Client: The target is a polyhydroxyalkanoic acid system protein from Xanthomonadaceae: MPDIDIQHSHTMEPQQARAAVQDIADKLTERFGVVCRWDRDTLHFDRSGIEGQIEVAPSSLHVTATLGFLFAAMKGPIESELRRVLDKRFS

The starting binder is an antibody Fv: VH: QVQLVQSGAEVKKPGSSVKVSCKASGYTFTFQAINWVRQAPGQGLEYLGIITPYYGYTNYNEKFKGRVTITADKSTSTAYMELSSLRSEDTAVYYCARDVPIPPGTQKYVSVWGQGTMVTVSS VL: DVVMTQSPLSLPVTLGQPASISCRSSQSLVSSNGATFLYWFQQRPGQSPRRLIYQVSRRLSGVPDRFSGSGSGTDFTLKISRVEAEDVGVYYCMQDTQGSLTFGQGTKLEIK

A model of the two together, with the target as the first chain:
Amino acid sequence: MPDIDIQHSHTMEPQQARAAVQDIADKLTERFGVVCRWDRDTLHFDRSGIEGQIEVAPSSLHVTATLGFLFAAMKGPIESELRRVLDKRFS
Amino acid sequence: QVQLVQSGAEVKKPGSSVKVSCKASGYTFTFQAINWVRQAPGQGLEYLGIITPYYGYTNYNEKFKGRVTITADKSTSTAYMELSSLRSEDTAVYYCARDVPIPPGTQKYVSVWGQGTMVTVSS
Amino acid sequence: DVVMTQSPLSLPVTLGQPASISCRSSQSLVSSNGATFLYWFQQRPGQSPRRLIYQVSRRLSGVPDRFSGSGSGTDFTLKISRVEAEDVGVYYCMQDTQGSLTFGQGTKLEIK
């Protein structure tokens, strides 16, 4: 089981959803120092000690992330930031 | 551009403490994790711990819990590692390090290390 | 504790030839969700270490593509397709799983 597992609904068109996820990716880069890359409809984000993705489906987003030992204490802050940004951008 | 500059070498007696500083420049201090690693002369690498200055969270290698304290001062962009109850086996070069994301559009992710601080523990 | 064992500990290589360094862990490094936090570091003579590879196979920026990482479970490999003079140094694997963080003992790569 991933350390972070968030399902979030949306009603955006594919290009809009992708742009919104890119905005989220930019925030993740700023806040947590991850590198982001797209593969089809999935945004992958990672750095040493963090591995995750945002899968964009037609009506939902699925965010998962796994943390190494040193980042384990950051689970709460990372999850809270993800939920806050998702709620704000896809409300 | 991005640099980590550490405090100078120290000579300490057993039972004392040492506090090594690590000043970050060139980019935002507060959001990036800072790691501490040491290397005894002629030996391999050993991890001490990590701090995320914005959130204030730390995590330490269990071997050093109770003796190591890592802190950050956001106003001076400086992280500190303090090791107490020093022993001769604590003689090592102490490094601070961070991975730095490069501005959007470049997709660069580089490893940045301080120059190292030699701490010698002898009676 | 997870013990990380490297082989060989000393690796003399002819310029332009491939090199291969093995790292074996005492426990599986695959987390319950499939992530593997296995890293490779390089330390050139007289320099600070630097990270080369994270999550088994992902190179940091500025790391030449002649470096590649592979493996799974307990067995991991760092390969250099064609060794250059600047590759001299000590290479360490490291894991960040299982409630601890541990380095391998290092592999010294030298030009013979």

Where do they meet?

Consultant: The heavy chain (HC) covers a hydrophobic patch around target L70, F71 and M74. The light chain (LC) lies across target D46 to E51 and T66 to L70. Binder residues carry an HC or LC label, and numbering runs sequentially along each chain. Every structure and outcome here is computed, with nothing measured in a lab.

Client: Taking the best design so far as the parent each time, what does LC F37V do?

Consultant: It is predicted to weaken binding sharply. This CDR-L1 phenylalanine spans target G49 to E51 and T66 to G68, where the glycines probably leave room for a flat ring. Valine is likely too short to cover that surface, and no reliable complex emerges.

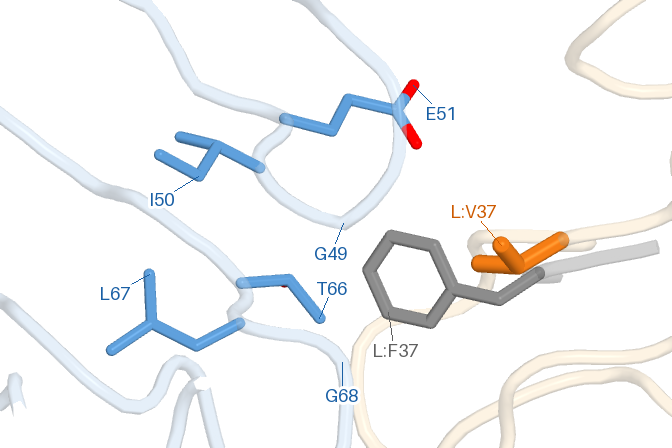
LC F37V, with the old side chain gray, the new one orange, and target G49 to E51 and T66 to G68 blue. Dashes in these pictures mark polar contacts in a single prediction; only those that persist from model to model count as bonds in the text.

Client: What about LC D96V?

Consultant: That variant falls far behind in the prediction. The CDR-L3 aspartate rests against target G68 and F69 and hydrogen-bonds to the backbone of F69 and L70. With valine the binding mode is uncertain; a branched, nonpolar side chain may suit that exposed backbone poorly.

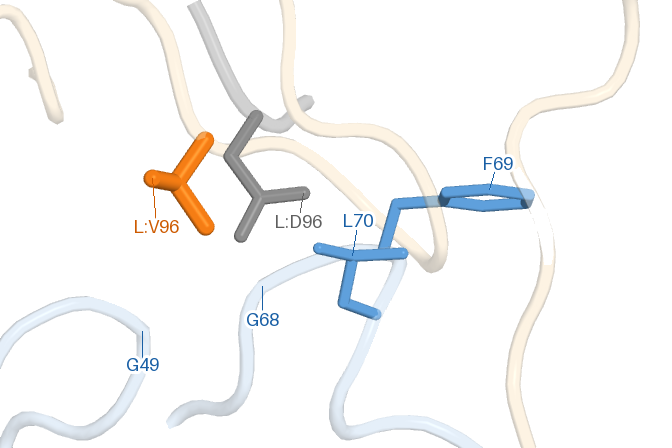
LC D96V overlaid on the parent's pose, near target G68, F69 and L70.

Client: And LC F37Y?

Consultant: It underperforms badly in silico and cannot be placed with confidence. Tyrosine keeps the ring, so the added hydroxyl presumably lacks room or a partner where phenylalanine meets the target.

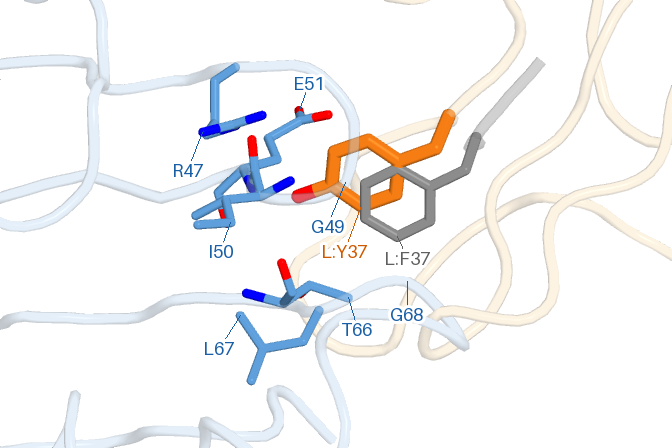
LC F37Y overlaid on the parent's pose, with target G49 to E51 and T66 to G68.

Client: How does HC Q32R fare?

Consultant: It is expected to reduce affinity greatly. The CDR-H1 glutamine only grazes target G33 and R47. Arginine might crowd the site or repel R47, though the variant gives no dependable structure to check.

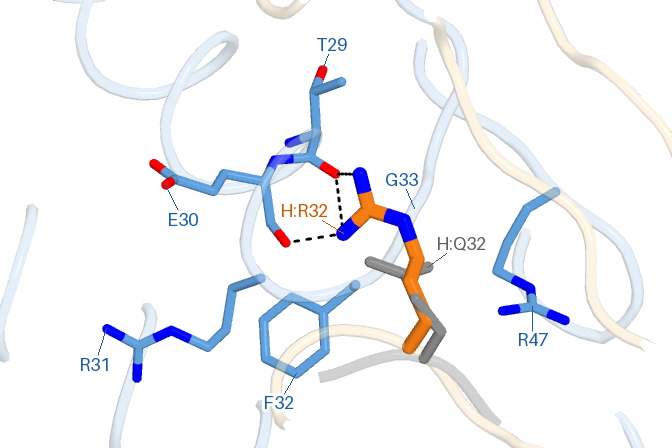
HC Q32R beside target T29 to G33 and R47.

Client: What happens with HC N59F?

Consultant: Predicted binding is about the same, so the parent stays. In CDR-H2, asparagine hydrogen-bonds to the backbone of target F69 and touches L70. Phenylalanine loses that bond but lies against both residues, apparently an even trade.

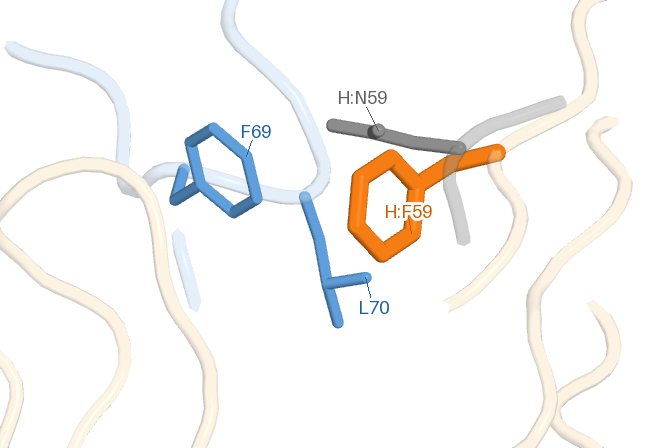
HC N59F with target F69 and L70.

Client: And HC Q107F?

Consultant: It comes out level in the prediction and is not kept. The CDR-H3 glutamine skims target V35 and C36, whereas phenylalanine settles against C36 and R37. HC F31 also reaches target E30, but the added contact brings no evident benefit.

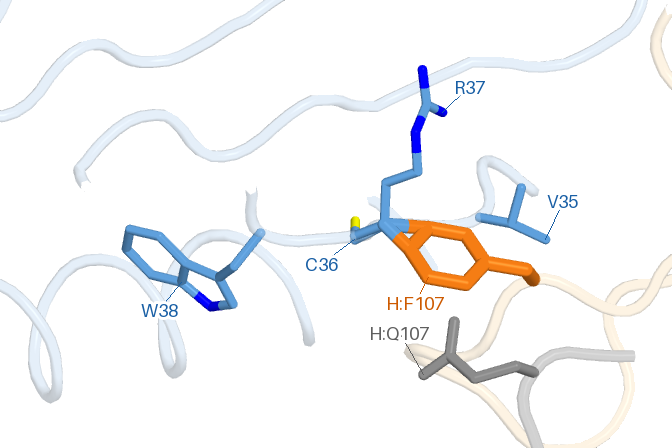
HC Q107F alongside target V35 to W38.

Client: What does LC D96P do?

Consultant: A large loss of affinity is expected, and the pose becomes unreliable. The parent's main chain hydrogen-bonds to that of target F69 here. Proline removes both the carboxylate and the amide hydrogen, and may distort that pairing.

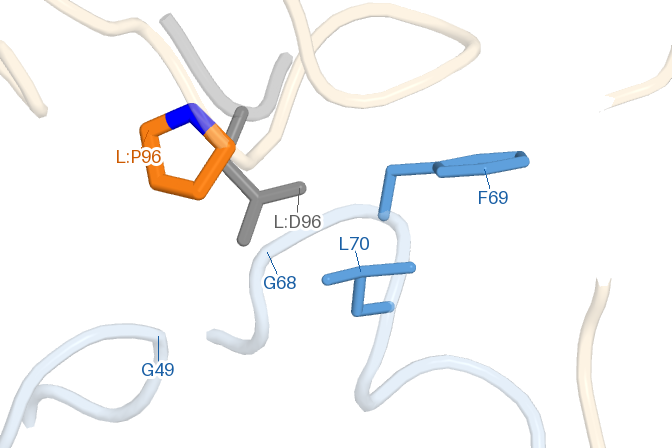
LC D96P superimposed on the parent's pose, near target G68, F69 and L70.

Client: How about LC A35R?

Consultant: It comes out far behind in the prediction. This CDR-L1 alanine tucks against target E51 and T66. Arginine could in principle pair with the glutamate, but no convincing complex forms, suggesting too little space.

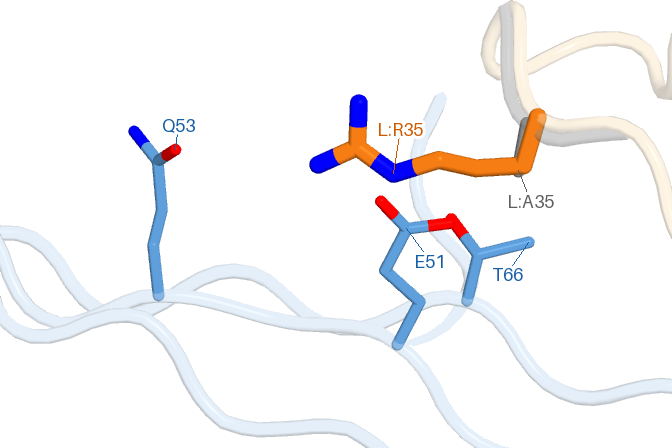
LC A35R with target E51, Q53 and T66.

Client: And LC L101A?

Consultant: This variant outperforms in silico and becomes the parent. Both leucine and alanine contact target L70 from CDR-L3, so the contacts don't explain the gain. The smaller side chain may ease crowding.

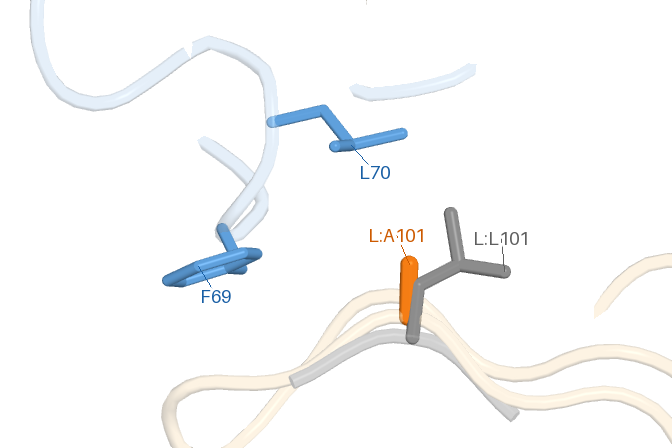
LC L101A next to target F69 and L70.

Client: What about LC F37N?

Consultant: It is predicted to weaken binding severely, leaving no trustworthy pose. Small, polar asparagine probably cannot replace the ring's broad contact across the target strands bearing I50 and L67.

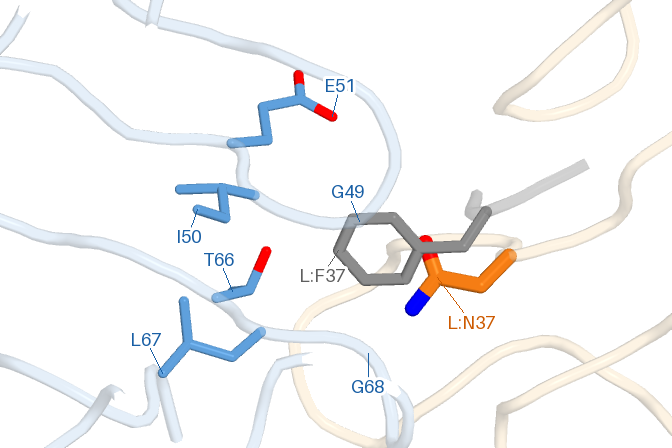
LC F37N facing target G49 to E51 and T66 to G68.

Client: How does HC D99S compare?

Consultant: It underperforms by a wide margin in silico. In the parent, this CDR-H3 aspartate forms a salt bridge with target R47 and a hydrogen bond with S48. Serine holds no stable contact. LC R51 switches from packing against target S48 to hydrogen-bonding with it, which seemingly cannot compensate.

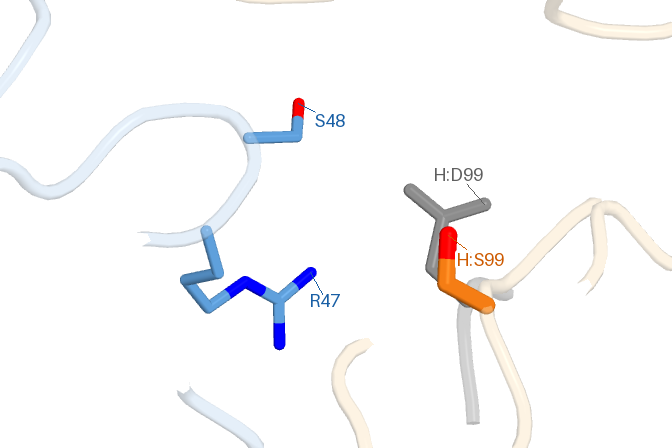
HC D99S with target R47 and S48.

Client: What does LC D96P do with LC L101A in place?

Consultant: Again it lands far behind in the prediction, without a settled pose. The aspartate now also leans on target L70 while keeping its hydrogen bonds, and proline probably disrupts the same arrangement as before.

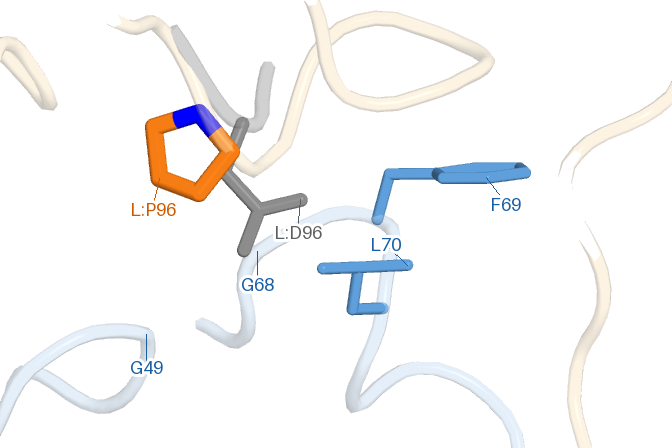
LC D96P laid onto the parent's pose, beside target G68, F69 and L70.

Client: And LC S100W?

Consultant: Expected affinity hardly moves, and the parent stands. Serine just brushes target F69, while tryptophan presses on F69 and L70. Meanwhile HC Y55 loses its packing with target F32, and HC N59 its packing with target F69, which may cancel any gain.

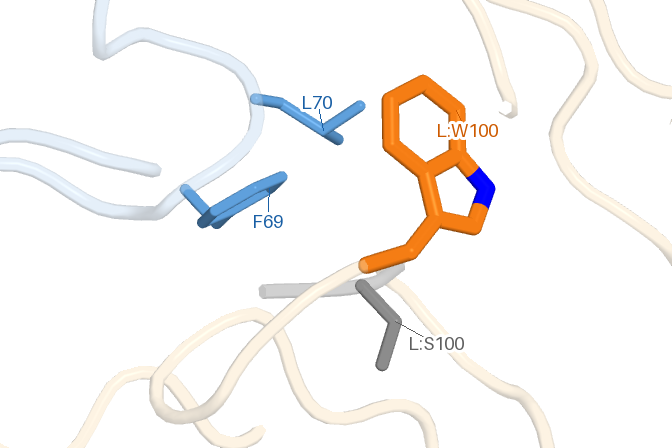
LC S100W near target F69 and L70.

Client: What happens with HC Y109L?

Consultant: It is predicted to strengthen binding and is carried forward. Tyrosine contacts target V35, while leucine touches both V35 and R47. HC P101 also gains contact with target G33, so CDR-H3 may seat more closely with the smaller residue.

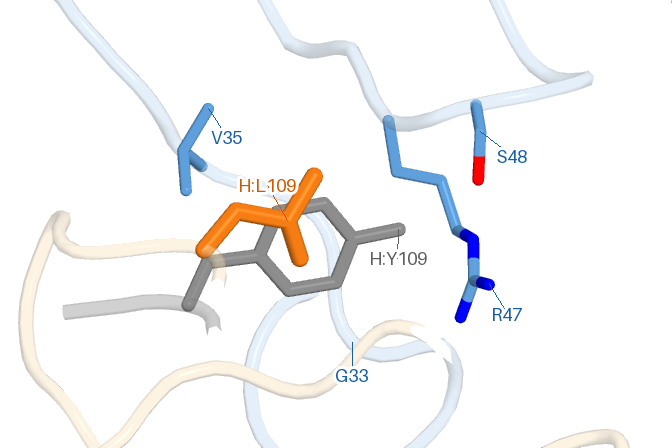
HC Y109L among target G33, V35, R47 and S48.

Client: How about LC S100P?

Consultant: It comes out ahead in the prediction and joins the parent. Proline, like serine, scarcely reaches target F69, and HC Q107 loses its hydrogen bond and packing with target C36. The contacts don't account for the improvement; proline may stiffen CDR-L3 in a useful shape.

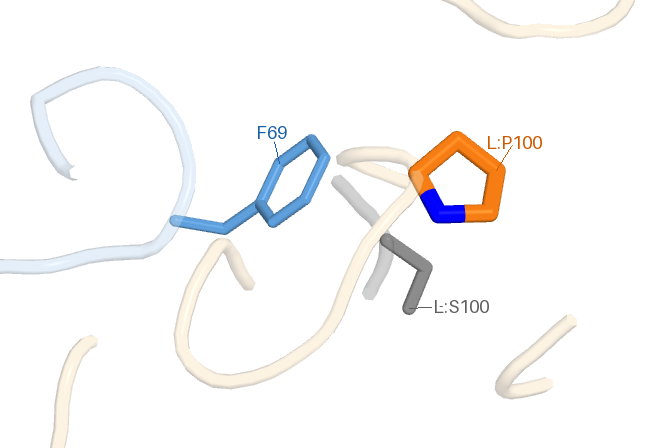
LC S100P beside target F69.

Client: And LC A35S?

Consultant: It ties with the parent in silico and is dropped. Alanine at this stage touches target T66, and serine adds E51. Unlike arginine, serine seems small enough to fit.

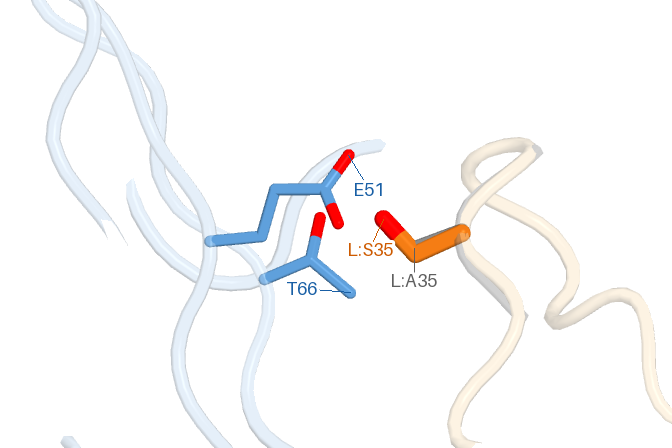
LC A35S with target E51 and T66.

Client: What does LC G99P do?

Consultant: Predicted binding is essentially unchanged, so glycine stays. Proline turns a glancing contact with target F69 into firmer packing, to no apparent advantage.

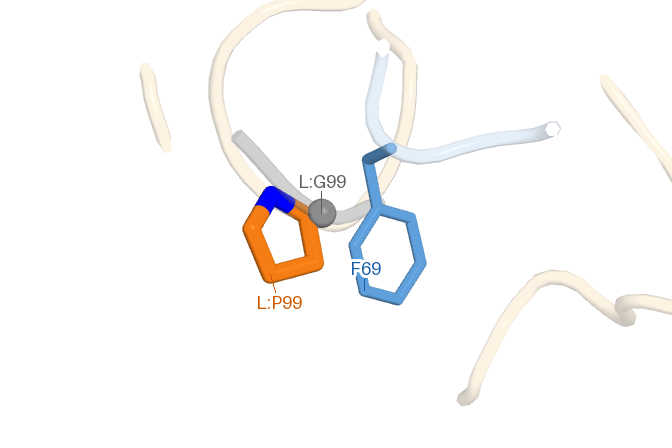
LC G99P next to target F69.

Client: And LC D96E?

Consultant: It is expected to leave affinity much as it is, and is not adopted. Glutamate retains the main-chain bond to target F69 and the contact with L70, adding packing against G68 and hydrogen bonds to the F69 and L70 backbone. Set beside valine and proline, this suggests the position suits an acidic side chain of either length.

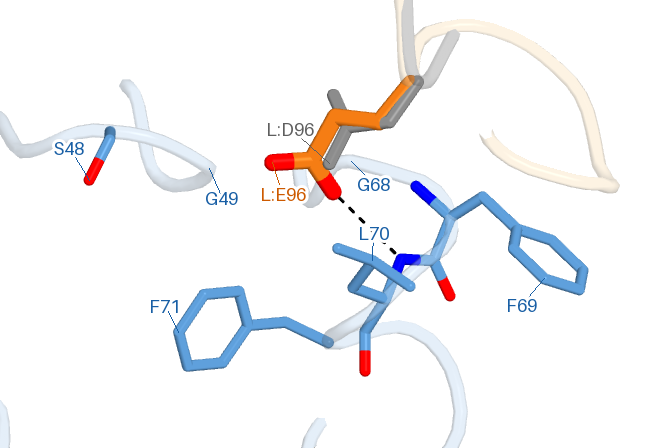
LC D96E with target S48, G49 and G68 to F71.

Client: Which design is best overall?

Consultant: The one carrying HC Y109L + LC S100P + LC L101A, which far outperforms the start in silico and has a confidently modelled interface.

Its sequence is: VH: QVQLVQSGAEVKKPGSSVKVSCKASGYTFTFQAINWVRQAPGQGLEYLGIITPYYGYTNYNEKFKGRVTITADKSTSTAYMELSSLRSEDTAVYYCARDVPIPPGTQKLVSVWGQGTMVTVSS VL: DVVMTQSPLSLPVTLGQPASISCRSSQSLVSSNGATFLYWFQQRPGQSPRRLIYQVSRRLSGVPDRFSGSGSGTDFTLKISRVEAEDVGVYYCMQDTQGPATFGQGTKLEIK

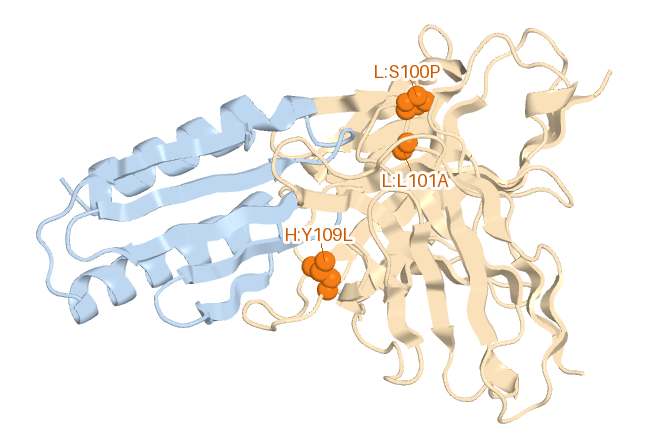
The final complex, with the target pale blue, the binder pale orange and side chains differing from the start as orange spheres.

Client: So what does this target want from a binder?

Consultant: The predictions favor phenylalanine at LC 37 over target G49 to E51 and T66 to G68, an acidic residue at LC 96 against the backbone of target F69 and L70, and aspartate at HC 99 beside target R47 and S48. HC I50, HC Y55 and HC Y57 cover the hydrophobic patch, and LC R58 pairs with target D46 and E51, though no variant tests these.

Around that core, they favor leucine at HC 109, proline at LC 100, alanine at LC 101 and a small residue at LC 35. They argue against shrinking or hydroxylating LC F37, valine or proline at LC 96, serine at HC 99, and arginine at HC 32 or LC 35. Aromatics at HC 59, HC 107 or LC 100 add local contact without improving predicted binding.